Designing a minibinder against Cu-Zn superoxide dismutase

The target is a protostome Cu-Zn superoxide dismutase: MQYGSQEVSIRGKINELSSGLHGFHVHAKGDVRQNCTSAGGHFNPFNKNHGAPYDDIRHVGDLGNVKANMWGVADINIVDYMISLQGTSDSSILNRAIVIHAGEDDLGRGGDAGSLKTGNAGGRLGCCQIKAT

The starting binder has 86 residues: QPSAEAESPNGRGIRLELVSRPGVKLPPPNAPPEERRRAKEAYMRRTGMTEAEYDAAVRERRERFRERYKAFGFDSFEEFEAWLAR

This is the structural model for those sequences.
């Protein structure tokens, strides 16, 4: 499927992270209870393997990594062409959750089954529902 | 312009603004030239965009893509590009 007419810009900040790369994904459910496990897995409406944002084969929610500086702050400045804010789109991320992970996303290149499912990014450090404004 | 936000003041101080805008999907950087040409022609046919408009939009998206290394946590596009090649 080709998503050529729209793009979504994501900007902001995440705090209190260890320095380095952290997986940054949209998860299927906008339910943040139980330490973000209620959000379910990566938003994957087309049943593809996990990948990098620039791959044709990726979850819709696969936004890659963000980098936290030495002060524990990640400045977010992402543009993505697969996610959508159109409520009727199969790729709509409205009312789903953004999750920041404990570890680095290997972007589907780790060579094991976990890489193709989650990128081996580890636990969920925080999450929030994506709400239309 | 559709927009959204995601905030979690209690968890990591997540504060994000999301805005939708018109864009052009680029083929992968390693795509064969023929694949890139076919994608361009198909997109122009679907949208009615002239070649000049398409080329300008692609140039702008490529420039924004070159800036994404910051969001991926790299200090330069060269580092990001080397990591992509692994």
């Amino acid at each position: 499927m080709q998503y050529g007419s729209q793009e979504v810009s994501i900007r902001g900040k995440i705090n209190e992270l260890s320095s380095g790369l952290h997986g940054f994904h949209v998860h299927a459910k906008g339910d943040v209870r139980q330490n973000c496990t209620s959000a379910g897995g990566h938003f994957n409406p087309f049943n593809k393997n996990h990948g990098a944002p620039y791959d044709d084969i990726r979850h819709v929610g696969d936004l890659g990594n963000v980098k936290a500086n030495m002060w524990g702050v990640a400045d977010i400045n992402i543009v993505d062409y697969m996610i959508s804010l159109q409520g009727t789109s199969d790729s709509s991320i409205l009312n789903r959750a953004i999750v920041i992970h404990a570890g680095e996303d290997d972007l589907g290149r780790g060579g094991d089954a976990g890489s193709l499912k989650t990128g081996n990014a580890g636990g969920r450090l925080g999450c929030c529902q994506i709400k239309a404004t | 312009q559709p927009s959204a936000e995601a905030e979690s003041p209690n968890g990591r101080g997540i504060r994000l603004e999301l805005v939708s805008r018109p864009g052009v999907k680029l083929p992968p950087p390693n795509a064969p030239p023929e694949e890139r040409r076919r994608a361009k022609e198909a997109y122009m046919r679907r949208t009615g965009m002239t070649e000049a408009e398409y080329d300008a939009a692609v140039r702008e998206r490529r420039e924004r893509f070159r800036e994404r290394y910051k969001a991926f946590g790299f200090d330069s596009f060269e580092e990001f590009e080397a990591w992509l090649a692994r």

The site is a stretch of the target's beta structure. The binder's first strand pairs with target K131 and T133, and its second runs along target S5 to N15. Binder I14, L16 and L18 meet largely nonpolar target residues, including V8, I10, F24, C128 and I130, while its helices reach target Y54 and Y81. Every structure and binding outcome here is computed rather than measured. Each mutant is made from, and compared with, the best design so far, the incumbent.

Versus the incumbent, the R15H mutant is probably an equally good binder. Both residues, in the second strand, hydrogen-bond to target K13 through the backbone, which suggests the side chain matters little. The swap is not kept.

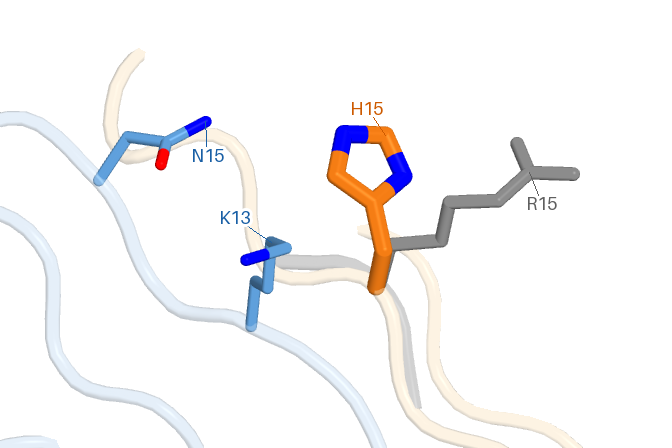
R15H near target K13 and N15, with the old side chain gray, the new one orange and target residues blue. The close-ups each come from a single predicted structure, whose polar contacts are dashed; the description keeps to bonds found in a majority of the models.

The binder bearing K25I+R46F+R61Y+L84A is predicted to underperform the incumbent. Binder K25 had touched target Y3, and R61 had hydrogen-bonded to target Y81; the other two had no steady contact. The mutant has no reliable pose, so no single swap can be blamed.

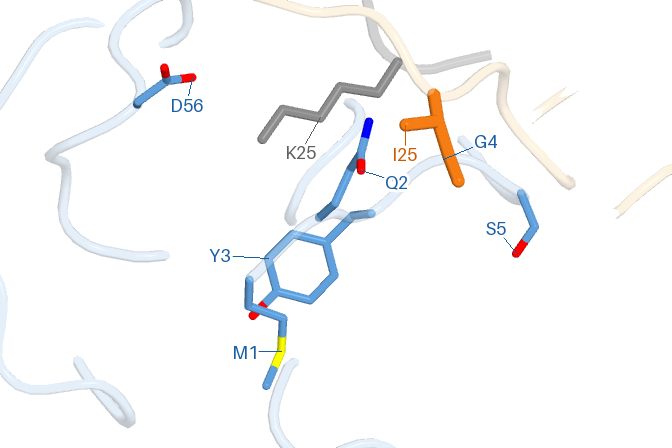
K25I near target Y3, G4 and S5, with the mutant laid onto the earlier pose.

It would seem that S20W leaves predicted affinity lower. The second-strand serine hydrogen-bonds to target Q6 and lies against target L85. With tryptophan, no convincing pose emerges, perhaps because the large ring has no room.

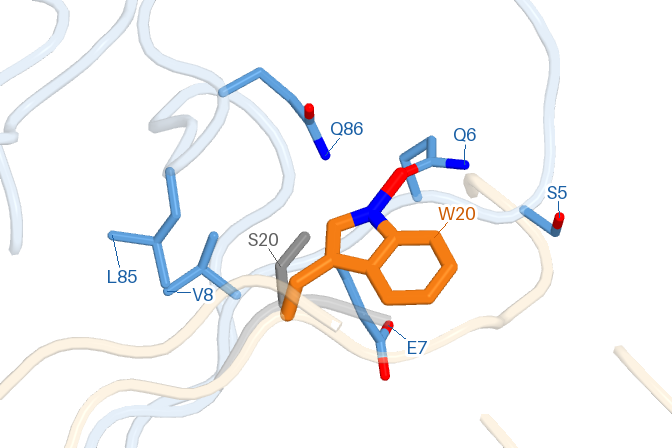
S20W near target Q6, V8 and L85.

Relative to the incumbent, S3D+A6I+L18V+P28Q is expected to bind worse. Binder S3 had bonded to target T133, A6 had touched target C128 and I130, and L18 had met target V8, I10 and I130. Three contacting side chains change in charge or size at once, and the uncertain pose cannot separate their effects.

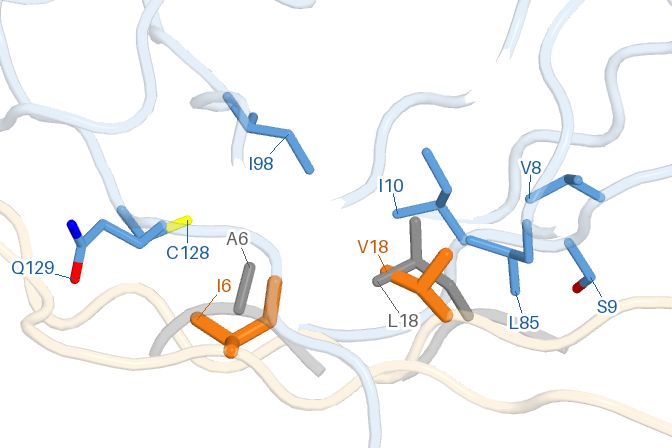
L18V and A6I near target V8, I10 and C128.

Predicted binding after E17R is tentatively improved. This second-strand position keeps its backbone bond to target R11. Placing arginine opposite arginine is no obvious gain, so the benefit may be indirect: in the second helix, binder R64, F65 and R68 gain contacts with target V79, Y54 and L63. This mutant becomes the incumbent.

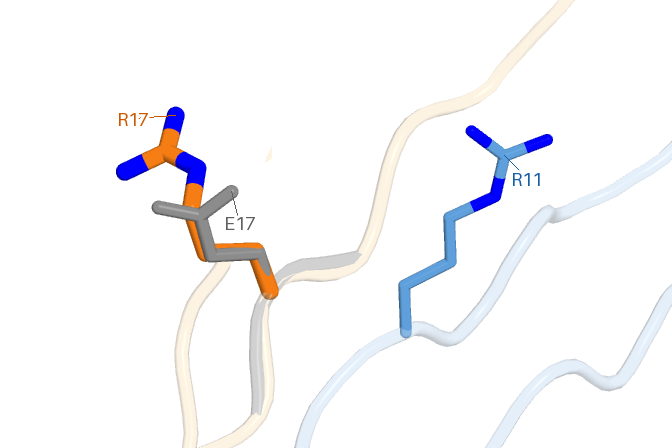
E17R beside target R11.

Versus the incumbent, the R21A mutant is probably the weaker binder. Alanine preserves the strand's backbone bond to target E7 but loses the packing and salt bridge with it. That attraction apparently outweighs any repulsion from nearby target R11.

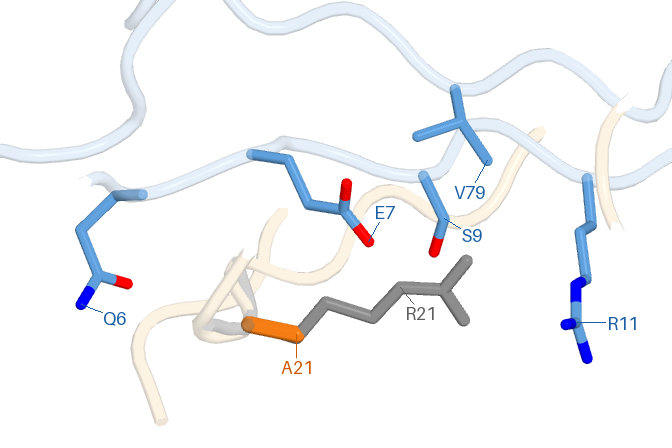
R21A near target E7, S9 and R11.

The binder bearing P2L+R68E+F72R+G73N is predicted to outperform the incumbent. The pose shifts, and in the second helix binder R72 takes over R68's contacts with target L63 and I78. Binder E68 bonds to the backbone of target V79, and N73 to that of target N65 and K67, while L2 adds target Q86. Polar side chains plausibly suit this exposed backbone, though credit belongs to the group. All four swaps carry forward.

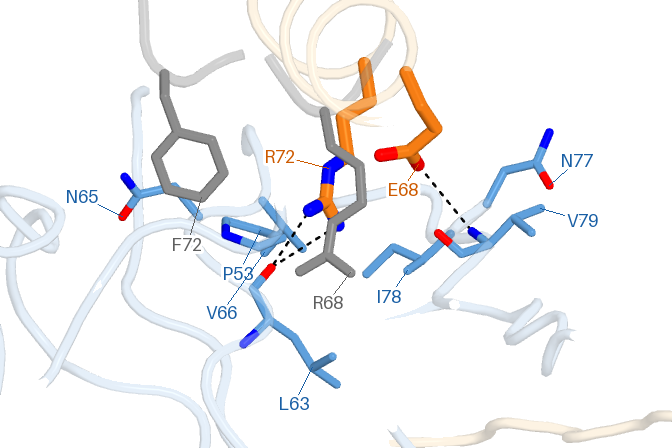
F72R and R68E near target L63, I78 and V79, with the old binder laid onto the new pose.

It would seem that R61K leaves predicted affinity lower. The lysine, in the second helix, still touches target Y81 and adds a salt bridge with target E7, but binder E68 loses its bond to target V79, and binder F65 leaves target E7. A new salt bridge need not be a net gain.

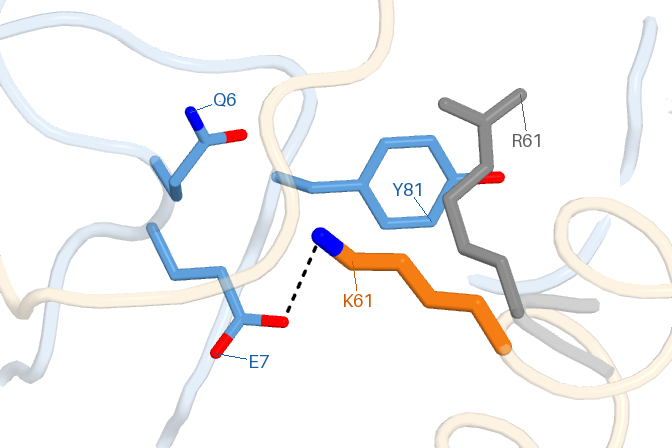
R61K near target E7 and Y81.

Relative to the incumbent, R15N is expected to bind about the same. Like histidine, asparagine retains the backbone bond to target K13. The incumbent stays.

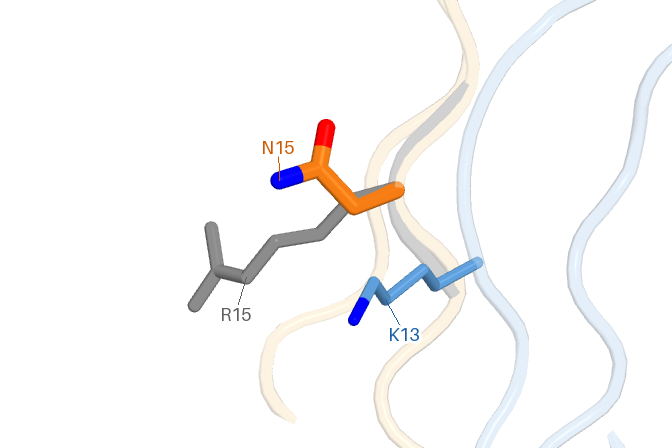
R15N beside target K13.

Predicted binding after V24D is tentatively improved. At the end of the second strand, valine's backbone bond to target Q6 disappears, and aspartate only grazes target E7. Binder R21 regains packing and backbone pairing with target E7, but the aspartate's own contacts do not explain the result. The swap is kept.

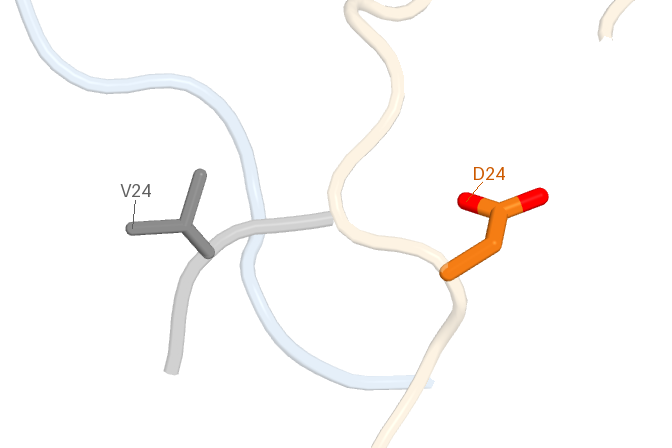
V24D, with the old binder laid onto the new pose and no target residue close enough to draw.

Versus the incumbent, the R15A+P29D mutant is probably the stronger binder. Alanine keeps the backbone bond to target K13, and binder D29, in a loop, keeps target Y81 while releasing target M82. Binder D24 and L26 now hydrogen-bond to target S5. Removing proline may let the loop extend the strand pairing, although neither swap is tested alone. Both join the incumbent.

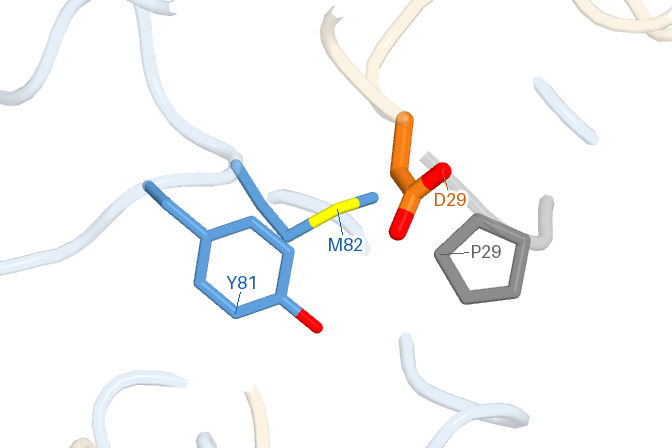
P29D near target Y81 and M82, with the old binder laid onto the new pose.

The binder bearing P28Y+E68L is predicted to underperform the incumbent. The loop tyrosine reaches target Y81, but leucine cannot make glutamate's hydrogen bond to target V79. Binder D24 and L26 also lose bonds to target S5, and either loss could matter.

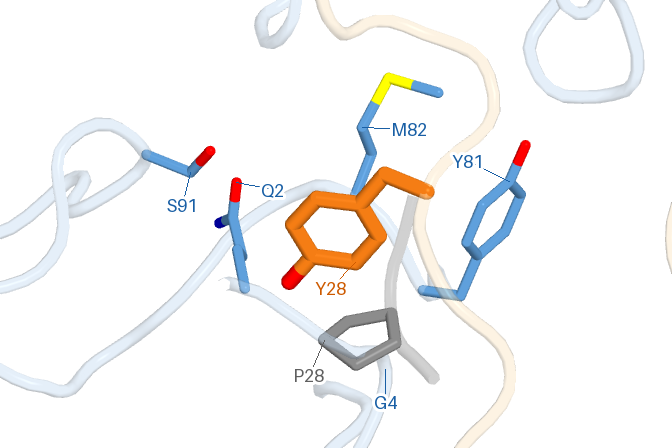
P28Y near target G4, Y81 and M82, with the old binder laid onto the new pose.

It would seem that R12L leaves predicted affinity where it was. In the loop before the second strand, leucine loses a hydrogen bond to target E16 but retains packing against target E16 and L125 and backbone pairing with target N15. The charge appears dispensable, but the incumbent keeps arginine.

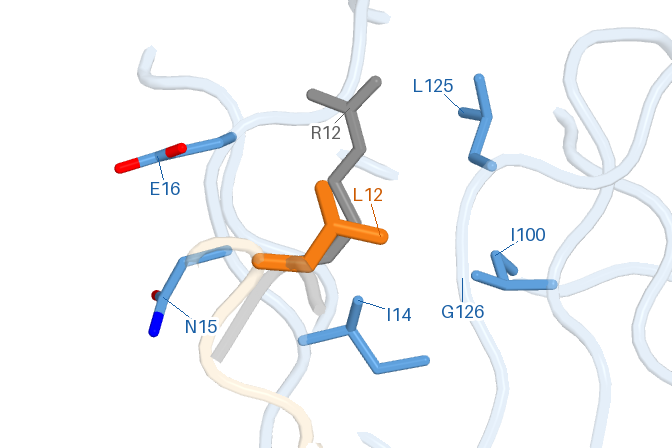
R12L near target N15, E16 and L125.

Relative to the incumbent, G23T+E68L+F74E+F80Y is expected to bind far worse. Binder T23, in the second strand, adds contacts with target S5 and E7, and Y80 bonds to target N77. However, position 68 again loses its bond to target V79, and binder E74 gives up phenylalanine's nonpolar contact with target L21. The gains apparently do not compensate.

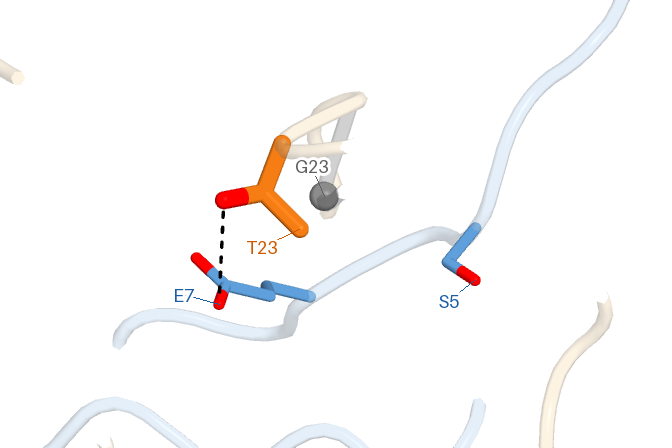
G23T near target S5 and E7.

Predicted binding after L18D is sharply reduced. The second-strand leucine fills a greasy patch formed by target V8, I10, L85 and I130. Aspartate largely leaves that patch, the pose shifts, and binder R12 loses its bonds to target N15 and E16. The likely reason is the cost of burying a charge among hydrocarbons.

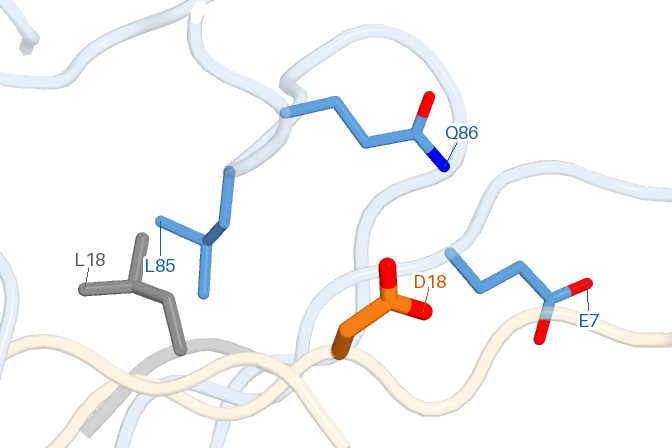
L18D near target E7, L85 and Q86, with the old binder laid onto the new pose.

Versus the incumbent, the R12M+G23Y mutant is probably a much weaker binder. Methionine keeps contact with target N15 and L125. Tyrosine presses against target Q6 and E7, and neighboring binder D24 loses its bonds to target S5. Since position 12 tolerates leucine, bulk at 23 is the likelier cause, though it is not isolated.

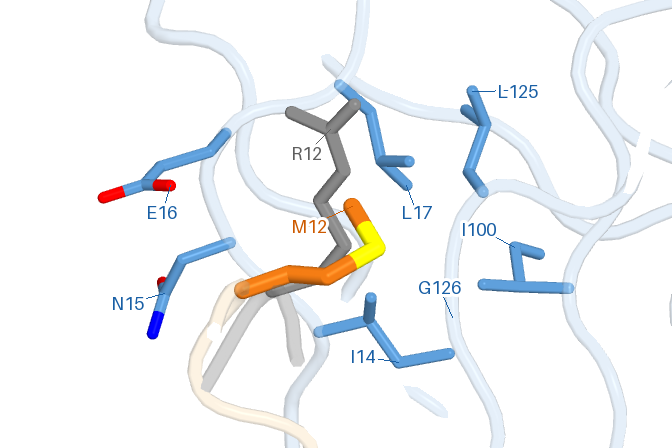
R12M near target N15, L17 and L125.

The binder bearing L2Y+R12Y+N30F+N73M is predicted to fall far short of the incumbent. Binder Y2 keeps leucine's contacts, but Y12 loses target L125. Binder F30 trades hydrogen bonds with target M82 and S91 for contacts with target F46, K48 and V60, and M73 loses the bond to target N65. The two asparagines may supply polar contacts that nonpolar packing cannot replace.

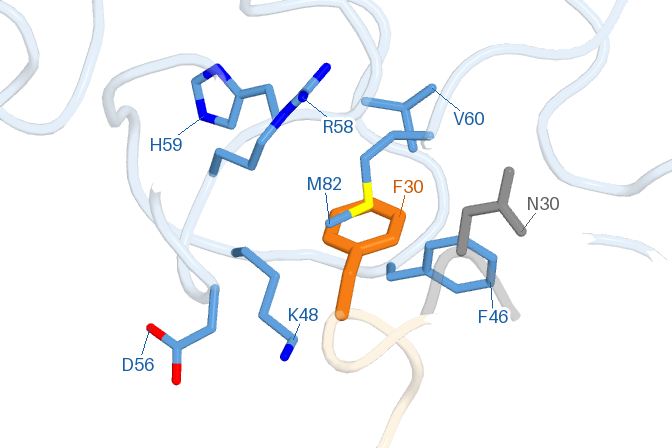
N30F near target F46, V60 and M82, with the old binder laid onto the new pose.

It would seem that E7D+A15P+N30R+F74M leaves predicted affinity much lower. Binder D7 gains a backbone bond to target Q129, but R30 scarcely reaches target M82 and M74 loses target L21. Proline lacks an amide hydrogen, and the backbone bond from position 15 to target K13 vanishes. That could explain why this mutant differs from the others at 15, although the accompanying losses may contribute.

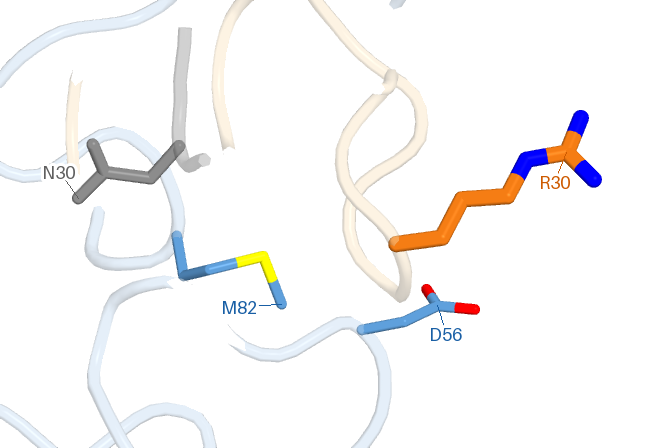
N30R near target D56 and M82, with the old binder laid onto the new pose.

Relative to the incumbent, E7Q+K25V+A31L+R72K is expected to bind worse. Binder Q7 remains peripheral, V25 pairs with target S5, and L31 meets target Y3 and F46. Binder K72 bonds to target N77 instead of holding target L63 and I78. Binder A4, A6 and L18 also lose nonpolar contacts, which may outweigh the additions.

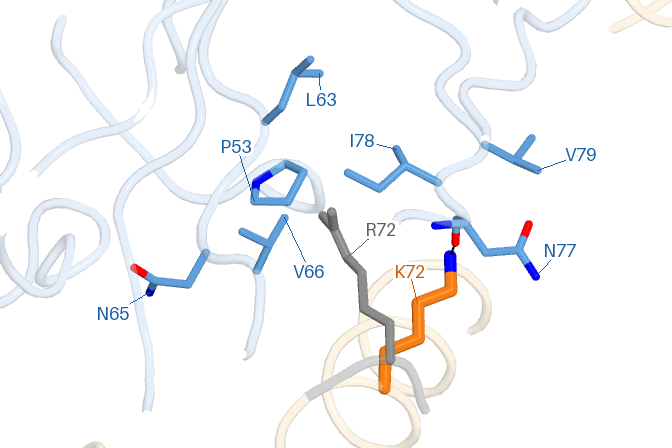
R72K near target L63, N77 and I78.

The best design carries P2L+R15A+E17R+V24D+P29D+R68E+F72R+G73N. It has a confidently modelled interface and is predicted to bind far better than the start.

Its sequence is: QLSAEAESPNGRGIALRLVSRPGDKLPPDNAPPEERRRAKEAYMRRTGMTEAEYDAAVRERRERFREEYKARNFDSFEEFEAWLAR

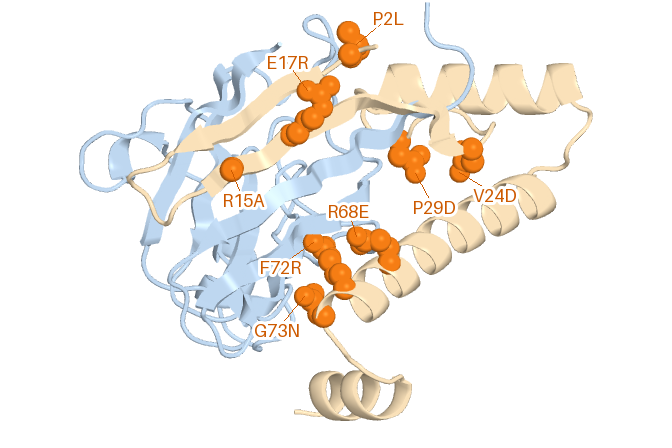
The final complex, with the target pale blue, the binder pale orange and side chains that differ from the start as orange spheres.

For this target, the predictions favor a binder strand paired from target S5 to N15, with nonpolar side chains at binder 14, 16 and 18 facing the hydrophobic patch. Only 18 of these is tested, and charge there fares badly. The predictions also favor a small residue at binder 20, arginine at 21 beside target E7, and arginine over lysine at 61. Position 17 does better with arginine than glutamate, and 24 with aspartate than valine, apparently indirectly. Positions 12 and 15 tolerate some variety while their backbone pairing survives.

Evidence from combined swaps is less certain. It favors glycine at binder 23, hydrogen-bonding side chains at 30, 68, 72 and 73 to meet exposed target backbone, and phenylalanine at 74 against target L21. It argues against proline at binder 15, and against swaps that add contacts while loosening the pairing with target S5.